# Nanobody design against a DUF2087 domain-containing protein

The target is a DUF2087 domain-containing protein from a Bacillota bacterium.

Target sequence: MMDLLRQELKDYMDSEDRLLVWPCGRRYRDLALEYIASKFETGRSYTLQEVNAIINRFHSFDQAAMLRSELFENGLLDCTSDGSEYWKVGP

Starting nanobody, numbered sequentially along the chain: QVQLVESGGGLVQAGGSLRLSCAASGFKDPVLRNYWYRQAPGKEREWVAAIIWILGTTEYADSVKGRFTISRDNAKNTVYLQMNSLKPEDTAVYYCYVPAGRSYWGQGTQVTVSA

In silico complex, binder last:
């Protein structure tokens, strides 16, 4: 999975495995979200701060809140109603 | 209005096959992931299979690996579960599931595998 995601996204990434830009097209946005979701472990609980830290490691355009919202709206992460706990929708 | 409608369940003898379908409608955008879950009498609902549409990759619970295949037809907006070499332990209500901000579940389709 990781090699396929990196290959598909190669023109959107830097040498440090970070997304350089939020893509314009739907296909590459979906791939970008799957790429970021791949950095989360199934069966692990995360705080909001931990989620943002992971997202920030893998993109360089300062949009962690938007990316977190996209991950939730596309069913890749879920959270408690108060936002105190996040987890990967797995597997 | 979002709808998920399962079909294809039924009664089958052990060793037989069934193909379940899940027709989706009402989503604004194509969904990224589709799942199948099942719930046997007296047991909690358990995950069976997942498909990540954009990559065409699939994942399976250990209990069904090698026997079940999930697939998706984007033109029909329909997800399938091909179930081969069925066992009595596979008897359950099968649900399709789409997480997209909120959880969307189908109504379920009964699969009964007789010895």

Nothing here is measured in a laboratory: the structures and the effects of all swaps are computer predictions.

## CDR1 and its neighbours

What happens when the binder takes P30D, L32E and E59V? P30 hydrogen-bonds through its backbone to target R26, L32 rests against target D30, N74 and L76, and E59 grazes target P91. The mutant is predicted to weaken binding greatly. No reliable bound arrangement emerges. Placing new negative charges near the target's acidic D30 is a plausible cause.

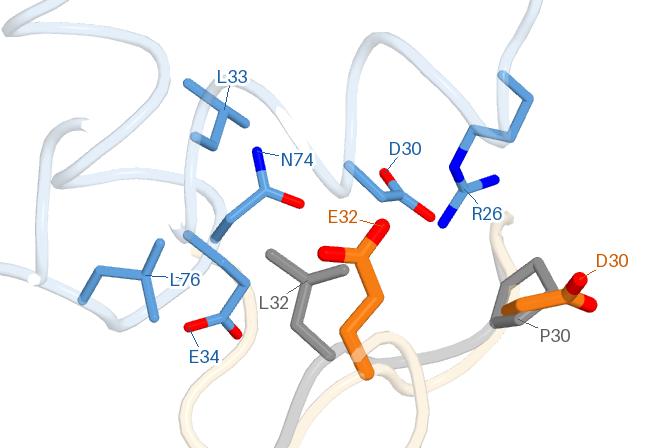
Binder swaps L32E and P30D, laid onto the parent's pose near target R26, D30, N74 and L76, with old side chains gray, new ones orange and target residues blue. Each close-up shows one of several predicted models, with close polar atoms joined by dashes; the description keeps to bonds found in a majority of the models.

How do P30L, L32Q and I52V fare? Alongside the same CDR1 positions, this mutant changes binder I52 in CDR2, which lies against target M1 and E34. It is expected to be a weaker binder. L30 only brushes target R26, Q32 packs against target D30 alone, and V52 hardly reaches target E34. Binder L55 picks up contact with E34, but that apparently cannot replace the lost packing.

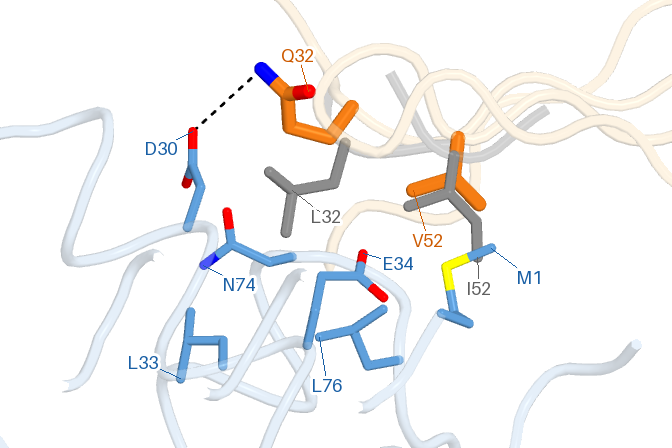
Binder L32Q and I52V with target M1, D30, E34, N74 and L76.

What about L32I with Y35P? Binder L32 sits on target D30, N74 and L76, while Y35 lightly touches target V89, G90 and P91. The pair is predicted to be highly damaging, and the model cannot place the nanobody with confidence. Proline lacks a backbone NH and may disturb the local fold, though isoleucine's different shape could also contribute.

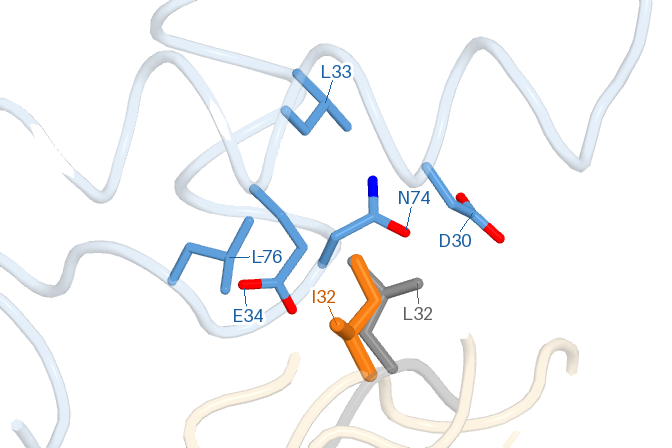
Binder L32I with target D30, L33, E34, N74 and L76.

What follows from P30V, R33N and G101A? Binder P30 bonds to target R26, and G101 in CDR3 makes backbone hydrogen bonds with target F72 and E73. Binder R33 forms a salt bridge with target E34, leans on L76 and bonds to the backbone of P91. By the model, this mutant is much less likely to bind. Its placement is uncertain. Short, neutral asparagine cannot reproduce arginine's salt bridge, which makes R33N a reasonable suspect.

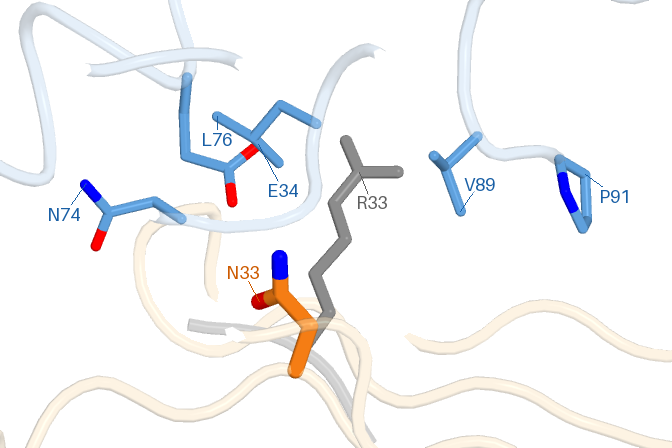
Binder R33N, laid onto the parent's pose near target E34, L76 and P91.

How does the interface respond to L32G and L55S? Both binder leucines supply packing, L32 against target D30, N74 and L76, and L55 in CDR2 against target M1 and L5. The predicted effect is strongly deleterious, with no convincing complex. Glycine and serine probably leave too little nonpolar surface to cover these patches.

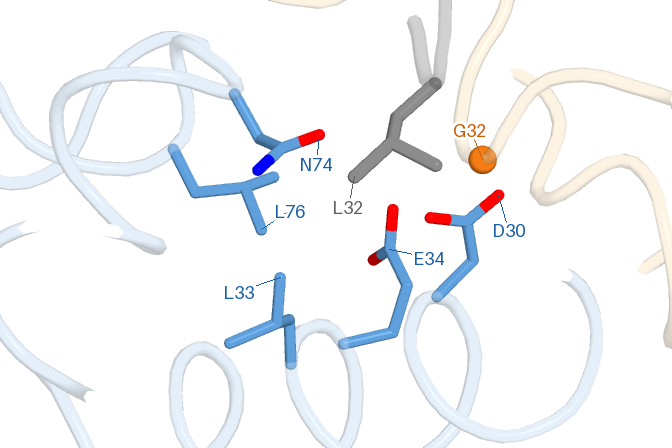
Binder L32G with target D30, L33, E34, N74 and L76.

And if those same leucines become L32I and L55M? Their target partners are unchanged in the parent sequence: D30, N74 and L76 for one, M1 and L5 for the other. A far weaker binder is expected, again without a dependable pose. Both replacements are hydrophobic and close to leucine in size, so exact shape may matter at one or both sites.

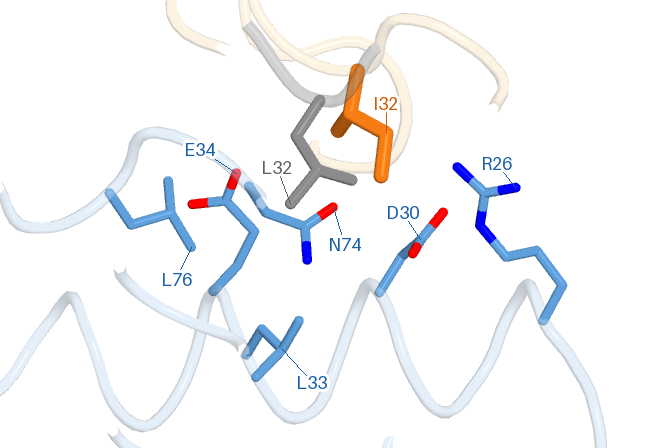
Binder L32I, laid onto the parent's pose near target D30, N74 and L76.

## Across the three loops

What do I54V and P99H do? Binder I54 in CDR2 contacts target D30 and L31, and P99 in CDR3 lies on target G75 and V89. Together they are predicted to strengthen binding, and this mutant becomes the parent sequence. V54 keeps its packing and adds a backbone hydrogen bond to target R27. H99 keeps proline's contacts while also packing against and hydrogen-bonding to target D78. Binder Y35 gains a bond to the backbone of target V89, as R33 loses its bond to P91. Histidine's longer, polar side chain seems suited to the acidic D78, but either swap could account for the gain.

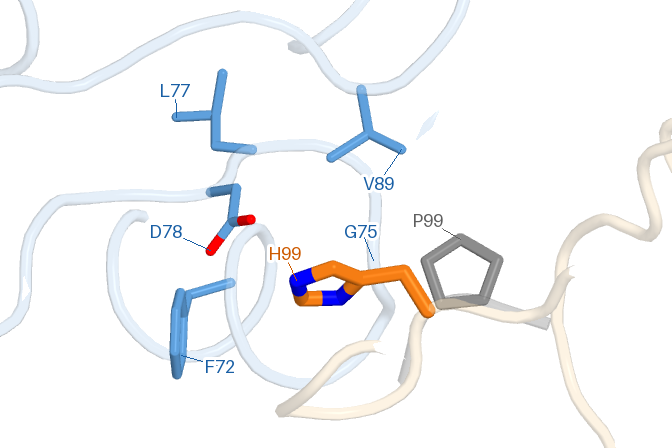
Binder P99H with target G75, D78 and V89.

Where do P30S and W53V lead? Binder P30 has its backbone bond to target R26, whereas W53 in CDR2 has no lasting contact with the target. The pair is predicted to be beneficial, and both swaps are carried forward. S30 hydrogen-bonds to R26, V53 still makes no stable contact, and binder L32 now also packs against target L33. The loops may settle more snugly, although the contacts do not reveal which swap is responsible.

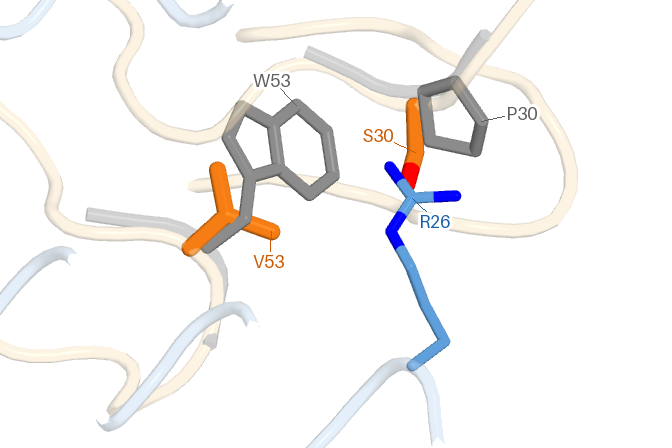
Binder P30S and W53V with target R26.

What is the effect of Y97D and G101S in CDR3? Binder Y97 skims target V89, and G101 now bonds backbone to backbone with target E73. Binding is predicted to weaken sharply. Neither new residue holds a contact, binder H99 lets go of target D78, and Y35 stops packing on target P91, although binder A50 now reaches it. Losses beyond the swapped sites suggest that CDR3 shifts, perhaps because the new aspartate is poorly accommodated.

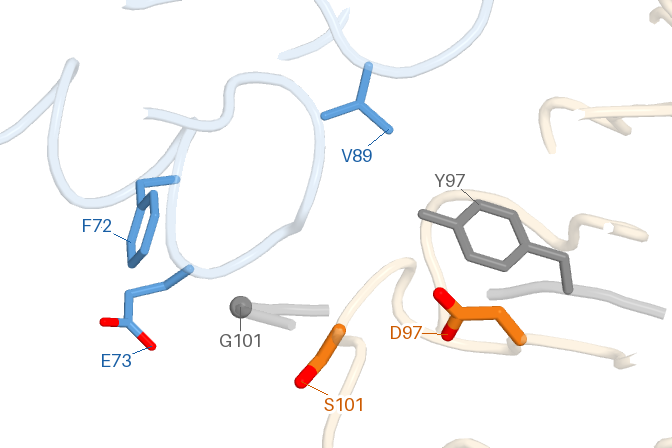
Binder G101S and Y97D with target F72, E73 and V89.

## Around target N74

How do L32N and A100N compare with the parent sequence? Binder L32 nestles against target D30, L33, N74 and L76, while A100 just brushes target E73, N74 and G75. The model makes this mutant far less likely to bind. N32 trades its packing for a hydrogen bond to target E34, and N100 only grazes target E73. Binder H99 gains contact with target F72, but I52 loses target M1. A polar bond appears to be a poor substitute for leucine's broad fit.

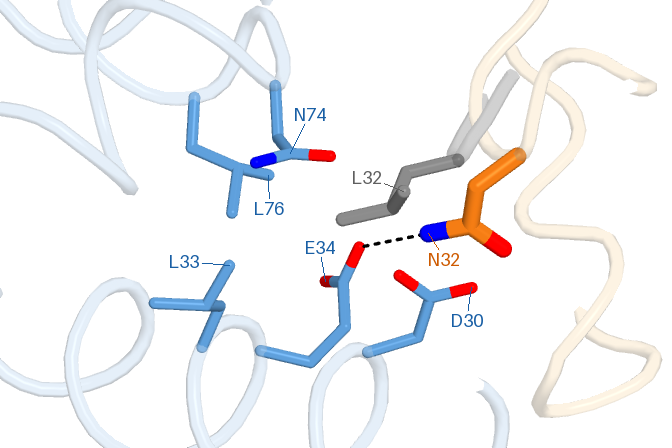
Binder L32N with target D30, L33, E34, N74 and L76.

What comes of L32S with Y97N? Binder L32 covers that same patch around target L33 and L76, and Y97 has only a faint contact with target V89. These swaps are predicted to be severely damaging. No trustworthy pose is found. Serine probably leaves the patch underfilled, and removing the tyrosine may also cost the nanobody some internal support.

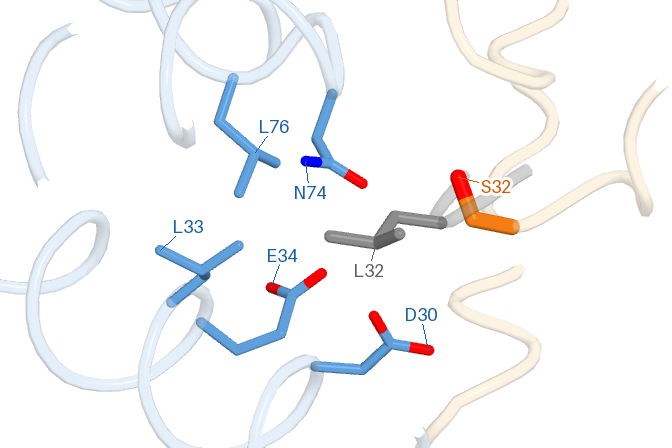
Binder L32S with target D30, L33, E34, N74 and L76.

What happens with A100K, G101A and S103E in CDR3? Binder A100 lightly touches target E73, N74 and G75, G101 bonds to the backbone of target E73, and S103 has no regular target partner. This mutant is expected to be a stronger binder and becomes the parent sequence. K100 packs against and hydrogen-bonds to target N74. A101 packs against target F72 and E73 and bonds to both backbones, while E103 stays out of steady contact. Lysine's reach and alanine's methyl group plausibly tighten this edge. G101A also appears in an earlier, much poorer mutant, so the accompanying swaps evidently matter.

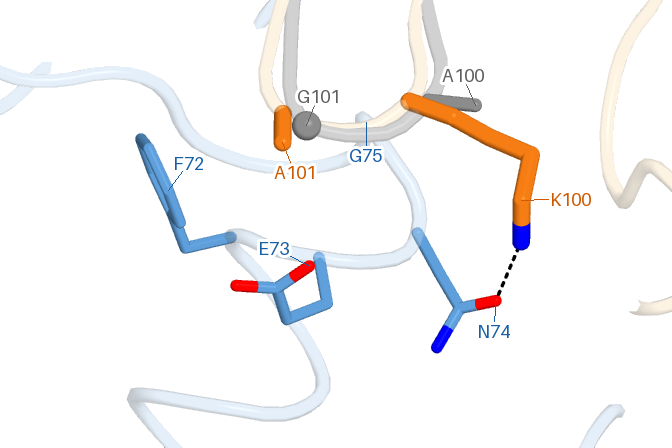
Binder G101A and A100K with target F72, E73, N74 and G75.

How do Y97H and A101F play out? Binder Y97 barely meets target V89, whereas A101 both packs and bonds with target F72 and E73. The prediction is that they weaken binding. H97 makes no lasting contact, and F101 keeps only the backbone bond to E73. Binder S30 gains contacts with target R26 and D30, but K100 loses its packing on target N74, as does Y35 on target G90. Phenylalanine may be too bulky for this close approach, though Y97H could share the blame.

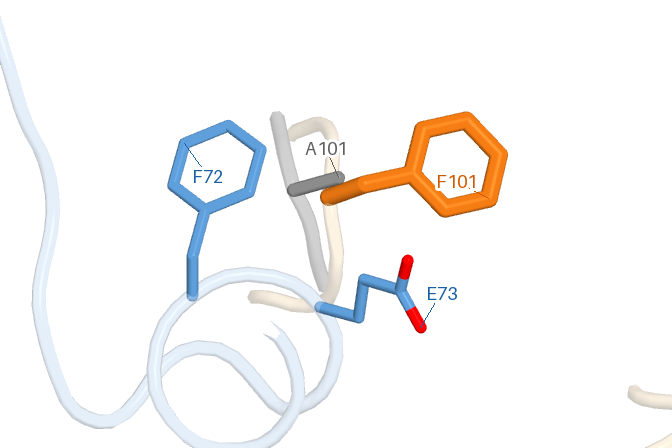
Binder A101F with target F72 and E73.

## The target face around D30 and E34

What results from L32V and I52T? Binder L32 lies against target D30, L33, N74 and L76, and I52 against target M1 and E34. The combination is predicted to be deleterious. V32 keeps N74 and L76 but exchanges D30 and L33 for E34, and T52 no longer reaches M1. Binder R33 adds packing on target E34, while V54 loses its bond to target R27 and K100 its packing on N74. The shorter side chains seem to loosen the fit across the interface.

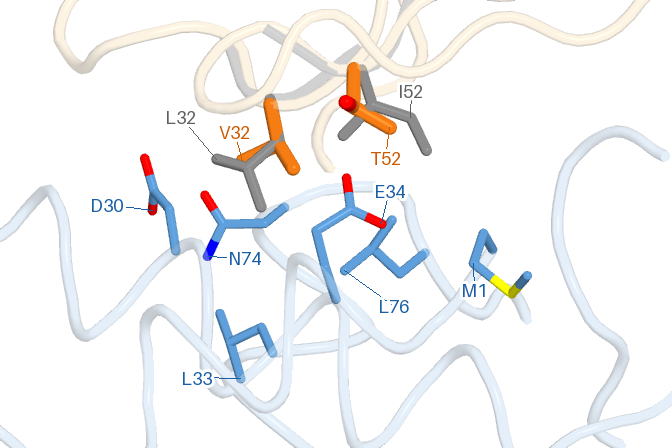
Binder L32V and I52T with target M1, D30, L33, E34, N74 and L76.

What if the swaps are I52D and K100Q? Binder I52 packs against target M1 and E34, and K100 packs and bonds with target N74. This mutant is expected to be a much weaker binder, and the model settles on no clear complex. Aspartate would put a negative charge beside E34, while glutamine removes a positive charge near target E73. Both changes could be unfavourable on this acidic surface.

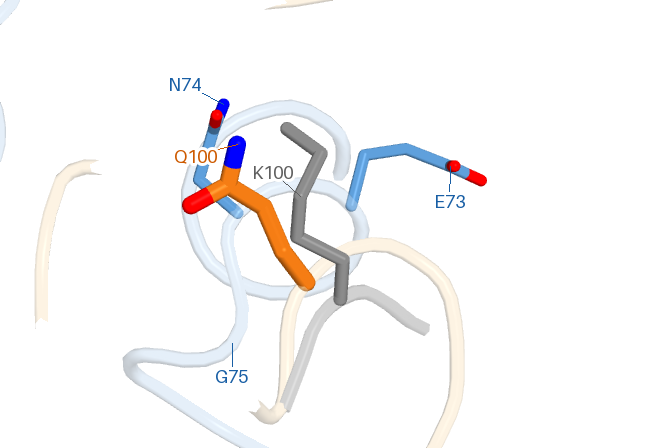
Binder K100Q, laid onto the parent's pose near target E73, N74 and G75.

How does the binder handle S30D and L32W? In the parent sequence, S30 only skims target R26, D30 and N74, while L32 packs against target D30, L33, N74 and L76. A large drop in binding is predicted. W32 retains all of leucine's partners and adds target E34, and the new aspartate just brushes target R26. However, binder V54 stops packing on target R27, and K100 on N74. Tryptophan may wedge the other loops away, or the aspartate may repel target D30.

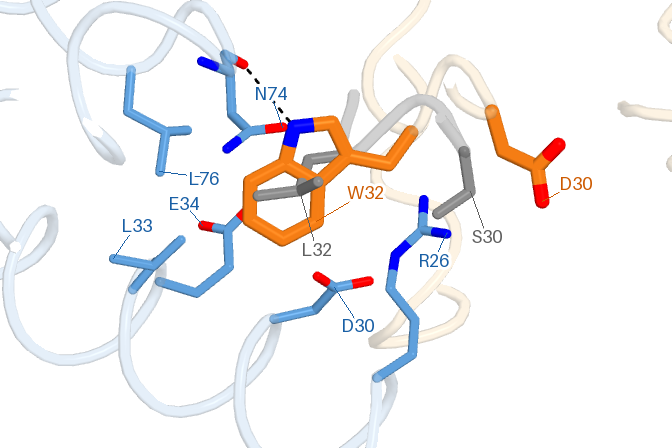
Binder S30D and L32W with target R26, D30, L33, E34, N74 and L76.

## The whole interface

The best design carries P30S, W53V, I54V, P99H, A100K, G101A and S103E. It is predicted to bind much more strongly than the starting nanobody, with a confidently modelled interface.

Final sequence: QVQLVESGGGLVQAGGSLRLSCAASGFKDSVLRNYWYRQAPGKEREWVAAIIVVLGTTEYADSVKGRFTISRDNAKNTVYLQMNSLKPEDTAVYYCYVHKAREYWGQGTQVTVSA

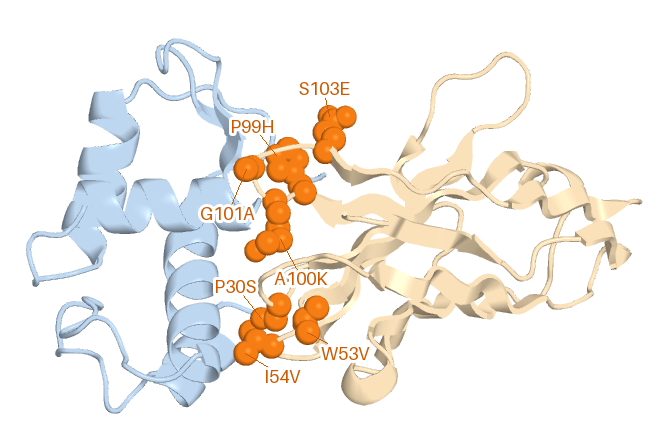
The final complex, with the target pale blue, the binder pale orange and side chains that differ from the start shown as orange spheres.

What does this target want from a binder? Because the swaps come in groups, preferences at single positions remain inferences. In CDR1, the predictions favor leucine at 32, fitted against target D30, L33, N74 and L76. Every mutant replacing it fares worse, whether the substitute is smaller, larger, polar or similar. They also favor arginine at 33, pairing with target E34, and go along with a small serine at 30. Binder Y35 and framework W47 provide aromatic packing on target P91.

In CDR2, the predictions favor nonpolar side chains: I52 against target M1 and E34, V54 against R27, D30 and L31, and L55 against L5 and L31. In CDR3, they favor histidine at 99 beside target G75, D78 and V89, lysine at 100 reaching N74, and a small alanine at 101 whose backbone bonds with F72 and E73.

The predictions argue against acidic residues at binder positions 30, 32, 52 and 97, proline at 35, bulky rings at 32 or 101, and replacing Y97, even though it hardly touches the target.